Student: A glutamate on a helix, one turn from a lysine, marks this site on a histidine kinase from Flavobacteriaceae. The binder is a nanobody, and numbering runs sequentially along each chain, not by an antibody scheme.

The target sequence is: MEGLDLSNVKILIVEDNKINQMITKKILNKMNLYCDVVDNGEAAVEIVKEVTYDIVLMDIHMPGISGLEATKIIRTFDKELTIFALTAVTLEDKMHEFGDAGFDDIISKPFKQDDFEDKLHAALSGEKIISSFFS

The starting nanobody is: QVQLQESGGGLVQAGGSLRLSCKASGITENIDSTTWYRQAPGKERELVALISGNGTRFTVDSVKGRFTISRDNVQNTVYLEMNNLKPEDTAVYYCNALDRVTLDLYWGQGTQVTVSS

Modelled complex:
């Protein structure tokens, strides 16, 4: 996978907390990954209709519609978009619920760059390693 | 534990109306969102409508303007009002509900809706 070019990867961050937005954005910037940011689930549903993203980082807990609700809605019109759940809670026994909602993987907050980088590279390379994590 | 019970299905002629109910019982204080799905024979289950804990409502385009989701917090019941029914709406309708604290997902048993031409 050494030849994977990340310079054209489009990432969407869905996060209502400005400090968390900044932290996530800084980690992505260190990886030379550019991102758009929206601060609620309703906006996420609308922007993915307008812009083709490679990956969405979806915070679970937001006012208004939650990240789970937003993901369920997105899956009514886009089954291929890669969507990672961002959660502060370790929920190994809830992985089936996240998969049923339409998430491809779970990333714990605060996330470590190396762990996120591994998950990102697996998803962008076309490897379906994420499915084993949810099984 | 939460139990969900769907009701209100049945046979109706095209153009008719039905109201489905999804009643939640048990420890319901943390139930947040409720979603209606449907599954026709030989097809995948599909989301039809969703109501969030704060009352935000969503319906898919194929039923927009015909189906309305609502919640009665006193009865712990979510409704799906289905108007101008079409044969294409024939399916088993399921509700599910999410506990926002535990992230447990609960399913009802389903109720059959049959729309005759």
């Amino acid at each position: 996978m050494e030849g994977l070019d990340l310079s054209n990867v489009k990432i969407l961050i869905v996060e209502d907390n400005k400090i968390n937005q900044m932290i996530t954005k800084k980690i992505l910037n260190k990886m030379n990954l550019y991102c758009d940011v929206v601060d609620n689930g309703e906006a996420a549903v609308e922007i993915v209709k307008e812009v083709t993203y490679d990956i969405v980082l979806m915070d679970i807990h937001m006012p208004g519609i939650s990240g789970l609700e937003a993901t369920k809605i997105i899956r009514t019109f886009d089954k291929e978009l890669t969507i990672f759940a961002l959660t502060a809670v370790t929920l190994e026994d809830k992985m089936h619920e996240f998969g049923d909602a339409g998430f491809d993987d779970i990333i714990s907050k605060p996330f470590k760059q190396d762990d996120f980088e591994d998950k990102l590279h697996a998803a962008l390379s076309g490897e379906k390693i994420i499915s084993s994590f949810f099984s | 534990q939460v139990q969900l019970q769907e009701s209100g299905g049945g046979l109706v002629q095209a153009g008719g109306s039905l109201r489905l109910s999804c009643k939640a019982s048990g420890i319901t204080e943390n139930i947040d969102s409720t979603t209606w799905y449907r599954q026709a024979p030989g097809k995948e289950r599909e989301l039809v409508a969703l109501i969030s804990g704060n009352g935000t409502r969503f319906t898919v385009d194929s039923v927009k303007g015909r189906f309305t989701i609502s919640r009665d917090n006193v009865q712990n019941t979510v409704y799906l009002e289905m108007n101008n029914l079409k044969p294409e709406d024939t399916a088993v309708y399921y509700c599910n509900a999410l506990d926002r604290v535990t992230l447990d997902l609960y399913w009802g048993q389903g109720t059959q809706v049959t729309v005759s031409s």

What does S33->M in the binder's CDR1 do?

Tutor: Every structure and outcome here is computed, so however reasonable it sounds, none is a measurement. S33 rests against that glutamate, target E69, and hydrogen-bonds to it. The variant is predicted to bind more weakly. It has no reliable modelled pose, but losing a small hydroxyl partner for E69 is a plausible cause.

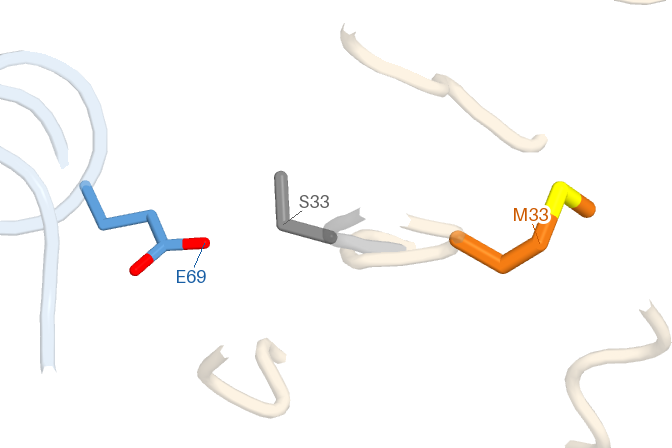
S33->M is shown with the old side chain in gray, the new one in orange and target E69 in blue. Throughout, dashed lines are the polar contacts of just the one model drawn; some don't hold up in repeat predictions, and the text doesn't count them.

Student: What about D104->S in CDR3?

Tutor: D104 forms a salt bridge with target K94 but also lies near the negative charge of target E97. Predicted affinity is higher with serine, which hydrogen-bonds to K94. It probably keeps a useful polar contact while relieving repulsion. S104 joins the parent sequence, the best design so far, from which each new variant is made.

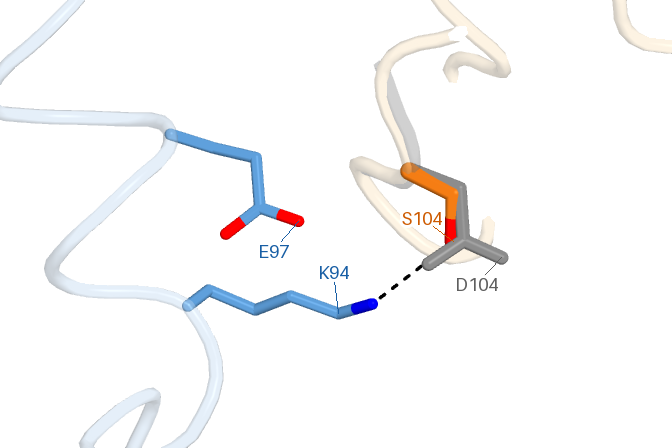
D104->S is shown beside target K94 and E97.

Student: And F58->L in CDR2?

Tutor: F58 lies against I73 and T76 on the target helix. The substitution is predicted to be severely damaging, and the nanobody cannot be placed with confidence. Leucine is also hydrophobic, so the ring's broad, flat shape may be what matters.

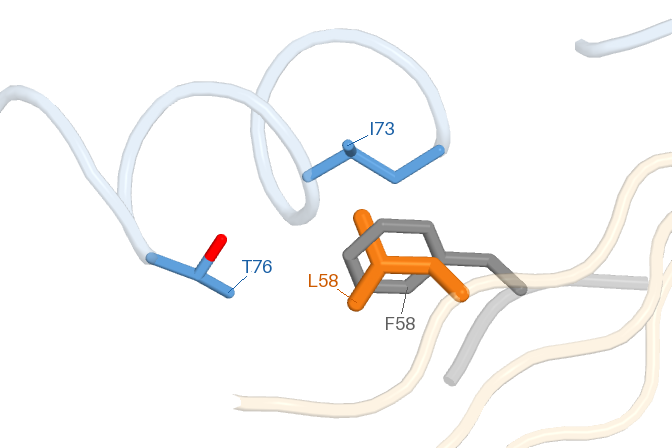
F58->L is shown with target I73 and T76.

Student: How does T102->I in CDR3 fare?

Tutor: T102 makes a backbone hydrogen bond to target K94. Isoleucine is predicted to be harmless but brings no gain, so it is not kept. The bond persists, as one might expect of a main-chain contact.

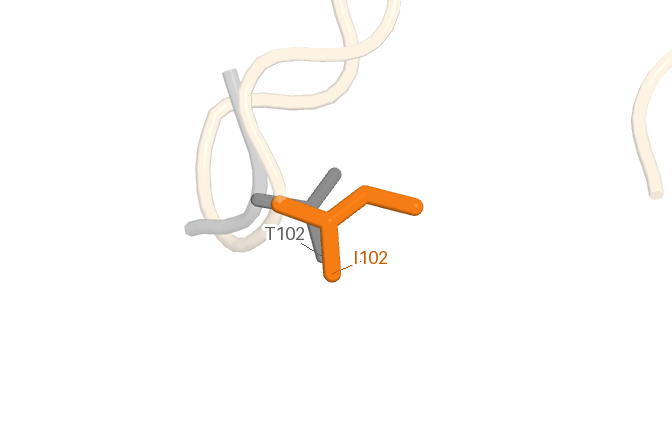
T102->I is shown with no target residue near enough to draw.

Student: What if S33->D and F58->L come together?

Tutor: S33 bonds to target E69, while F58 covers target I73 and T76. This variant is far inferior by the score and has no trustworthy pose. Aspartate could repel E69, but F58->L alone already gives a large predicted loss, so the aspartate's share is unknown.

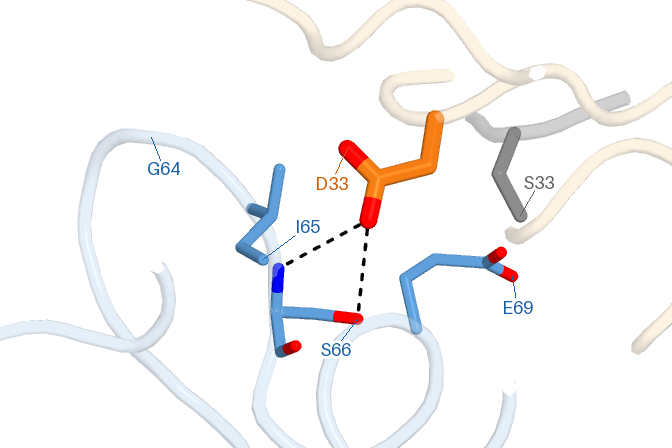
S33->D is shown near target G64, I65, S66 and E69.

Student: What happens with T56->F in CDR2?

Tutor: T56 touches target I65. The variant is predicted to bind more tightly and becomes the parent sequence. Phenylalanine keeps that contact and also reaches target E42 and I73. The larger ring probably buries more nonpolar surface by spanning the loop and helix isoleucines.

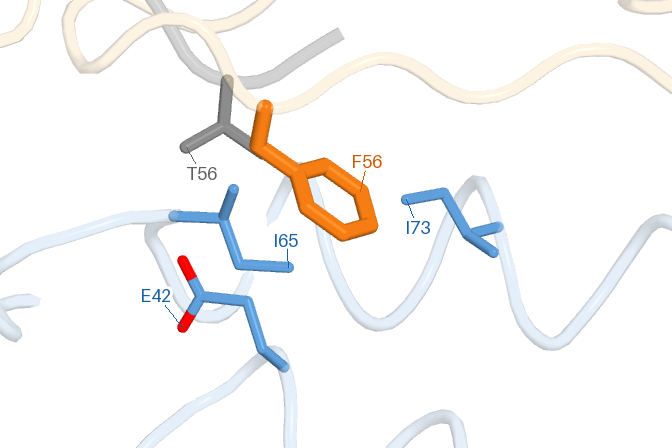
T56->F is shown among target E42, I65 and I73.

Student: And N54->D, in the same loop?

Tutor: N54 hydrogen-bonds to target E42 and sits against target G64. Predicted affinity is lower. Aspartate still meets G64, but it replaces an amide that can donate a hydrogen bond with a negative charge, which likely repels E42.

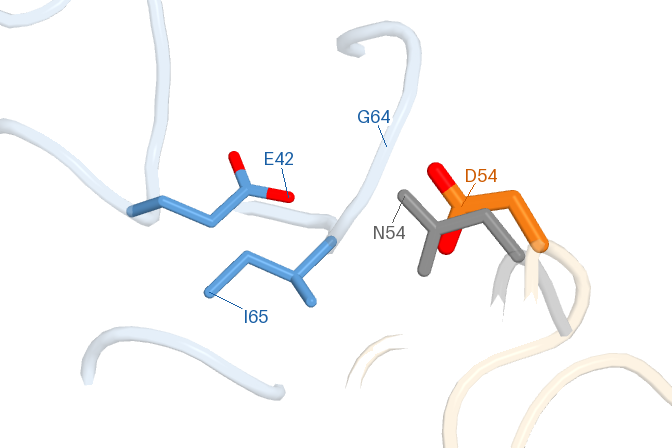
N54->D is shown with target E42, G64 and I65.

Student: What about S52->R in CDR2 with L98->F in CDR3?

Tutor: S52 only grazes target I65 and E69, and L98 rests on target L68 and E69. The pair is predicted to be tolerated, with no real change, and the parent sequence stands. R52 lies along I65 and E69, forms a salt bridge with E69 and bonds to the backbone of target G64. The new phenylalanine keeps only L68. Elsewhere, binder T35 and L105 gain contacts, while F56 loses target E42 and L103 loses target I60. The gains and losses may cancel.

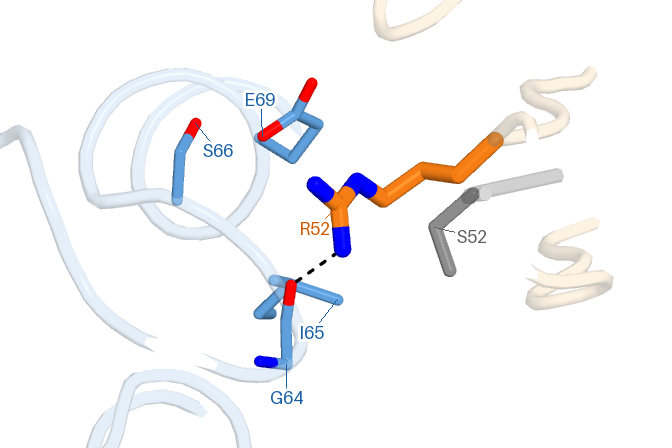
S52->R is shown beside target G64, I65, S66 and E69.

Student: And S52->D with F56->P?

Tutor: S52 is at the edge of contact with target I65 and E69, whereas F56 spans target E42, I65 and I73. The variant is predicted to bind far more weakly. No dependable pose emerges. An acid near E69 and a proline in place of the ring could both hurt, but this variant cannot separate them.

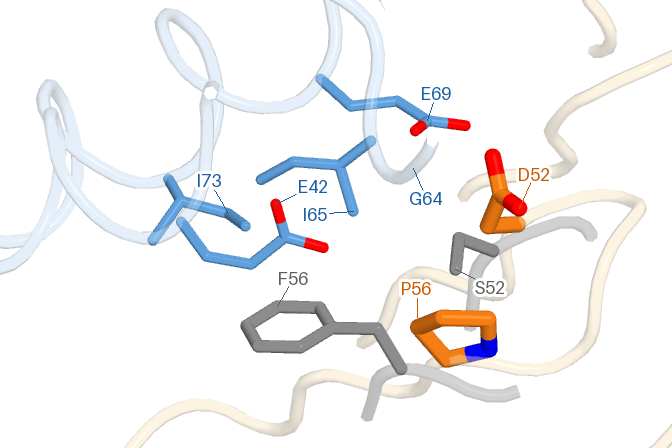
S52->D and F56->P are shown with target E42, G64, I65, E69 and I73.

Student: What does T35->Y in CDR1 do?

Tutor: T35 just brushes target K72. Tyrosine is predicted to be very harmful. It presses against target E69 and K72, but binder L50 loses its contact with E69 and binder N96 its hydrogen bond to K72. The bulky ring seems to crowd out its neighbours.

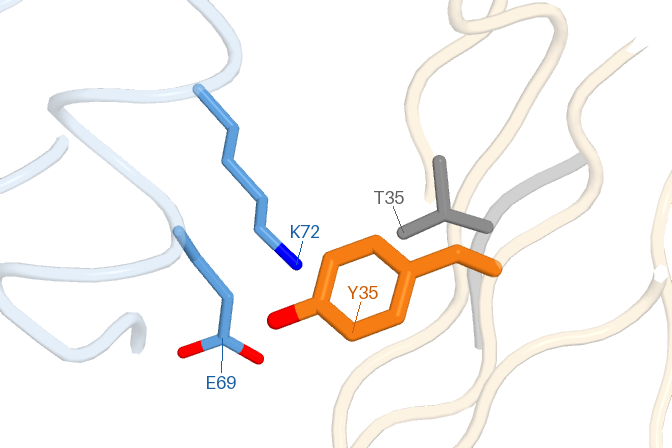
T35->Y is shown next to target E69 and K72.

Student: How does T102->I behave in the current parent sequence?

Tutor: Here T102 makes only glancing contact with target K94. Predicted affinity is again about the same, and threonine stays. I102 makes a backbone hydrogen bond to K94, and the choice between these side chains appears to matter little.

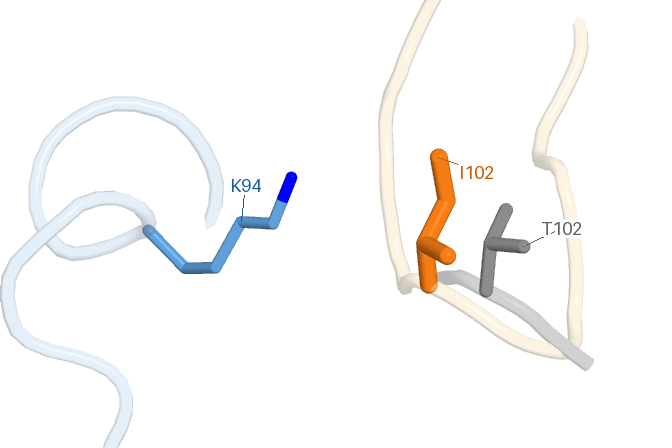
T102->I is shown near target K94.

Student: What about F56->P with L98->E?

Tutor: F56 contacts target E42, I65 and I73, and L98 contacts target L68 and E69. By the score, the variant is inferior. Proline retains only I65, while the new glutamate touches L68 but brings its charge close to E69. Binder L50, S52 and N54 gain contacts, and L103 loses target H61. Reduced packing and repulsion are both plausible causes. Since P56 permits a pose here, S52->D may have contributed to the earlier loss of one.

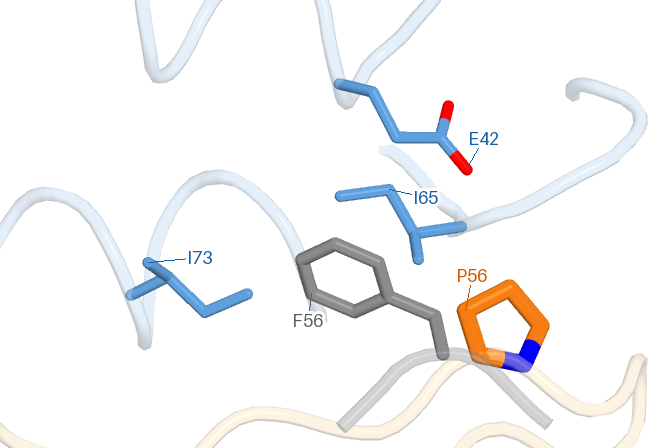
F56->P is shown with target E42, I65 and I73.

Student: And F58->Y?

Tutor: In this parent sequence, F58 leans on target I73. Tyrosine is predicted to be tolerated, without advantage, and is not carried forward. It keeps I73 and adds a hydrogen bond to target T76, which may only repay the cost of taking the hydroxyl out of water. Together with the leucine variant, this suggests that the aromatic ring is the important part.

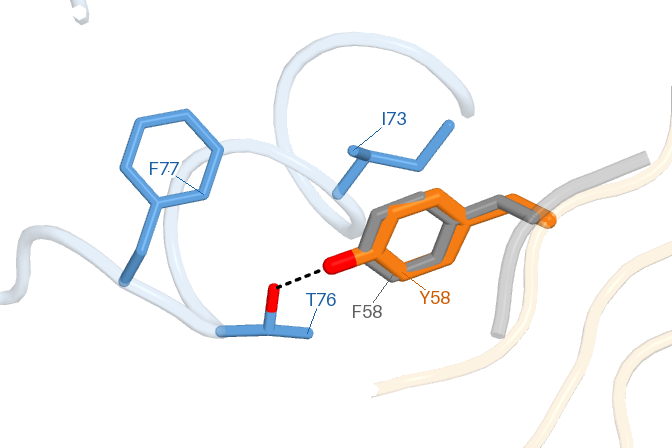
F58->Y is shown beside target I73, T76 and F77.

Student: What happens with L103->E in CDR3?

Tutor: L103 nestles among target I60, H61, K94 and F98. The variant is predicted to bind more weakly. Glutamate touches target I60, H61, V89 and F98 and hydrogen-bonds to target H61 and T87, and binder T35 and L105 gain contacts too. The contacts alone do not explain the loss, though burying a charge in largely nonpolar surroundings may cost more than the bonds return.

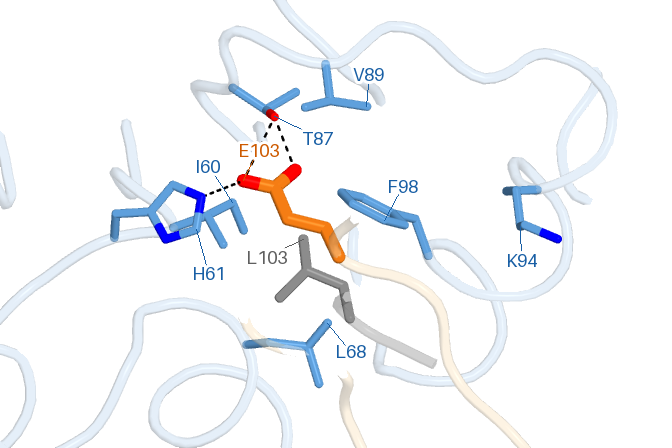
L103->E is shown among target I60, H61, T87, V89, K94 and F98.

Student: And R100->F, also in CDR3?

Tutor: R100 hydrogen-bonds to the target backbone at M62 and G64. This substitution is predicted to be harmful. Phenylalanine merely skims target H61 and has no side-chain donors, so the likely cost is the lost hold on that loop.

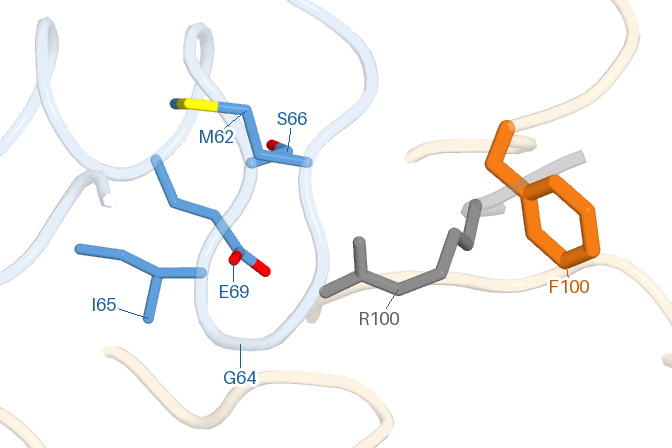
R100->F is shown with target M62, G64, I65, S66 and E69.

Student: How does S52->W fare?

Tutor: S52 lies just within reach of target I65 and E69. Predicted affinity is much lower, and no convincing pose is found. Size alone is an unlikely explanation, since arginine is tolerated alongside L98->F. A rigid indole may fail to fit where a flexible chain can bend.

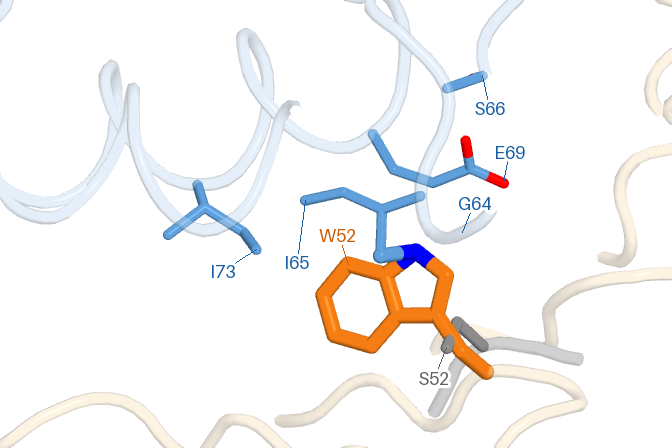
S52->W is shown near target G64, I65, S66, E69 and I73.

Student: What about L50->T in CDR2 with L105->Y in CDR3?

Tutor: L50 rests against target E69, and L105 against target E97. The pair is predicted to be advantageous, and both enter the parent sequence. T50 touches target I73. Y105 keeps E97, lies against target K72 and hydrogen-bonds to both E69 and K72. Binder T35 gains a bond to E69, while S33 loses its packing with E69 and N96 its bond to K72. Hydroxyls can both donate and accept hydrogen bonds, which may suit this charged pair, but neither substitution can be credited alone.

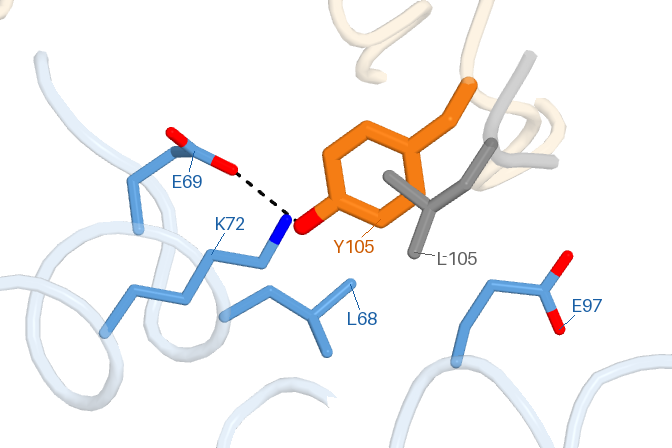
L105->Y is shown with target L68, E69, K72 and E97.

Student: Which design is best overall?

Tutor: The one carrying L50->T, T56->F, D104->S and L105->Y. It is far superior to the start by the score, although its predicted interface is only moderately confident.

Its sequence is: QVQLQESGGGLVQAGGSLRLSCKASGITENIDSTTWYRQAPGKERELVATISGNGFRFTVDSVKGRFTISRDNVQNTVYLEMNNLKPEDTAVYYCNALDRVTLSYYWGQGTQVTVSS

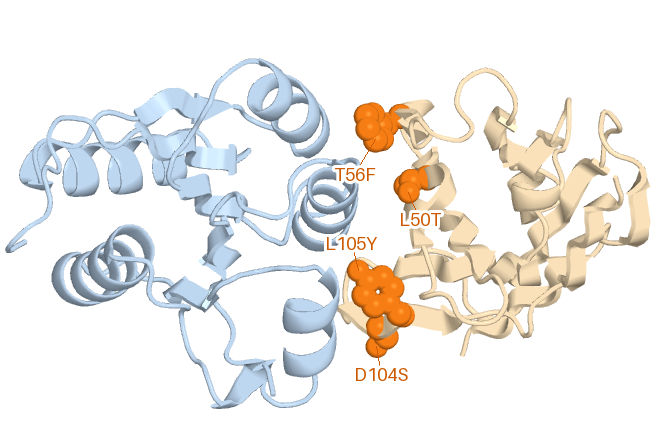
The whole final complex is shown with the target in pale blue, the binder in pale orange and the side chains that differ from the start as orange spheres.

Student: So what does this target want from a binder?

Tutor: The predictions favor aromatic rings at binder positions 56 and 58, over target I65 and I73, and leucines at 98 and 103, around target L68, I60 and H61. They favor hydrogen-bond donors at binder 54 and 100: asparagine for target E42 and arginine for the backbone of target M62 and G64. Target E69 and K72 are met by hydroxyls from binder T35, Y37 and Y105, the last supported only together with T50. Serine is preferred to aspartate at binder 104, while framework L47 and V60 rest on the target helix around T76.

They argue against acids near target E42, E69 and E97 or at binder 103, against bulky rings at binder 35 and 52, and against methionine at binder 33. They also suggest that an added contact is worth little if it buries a charge or displaces a neighbour.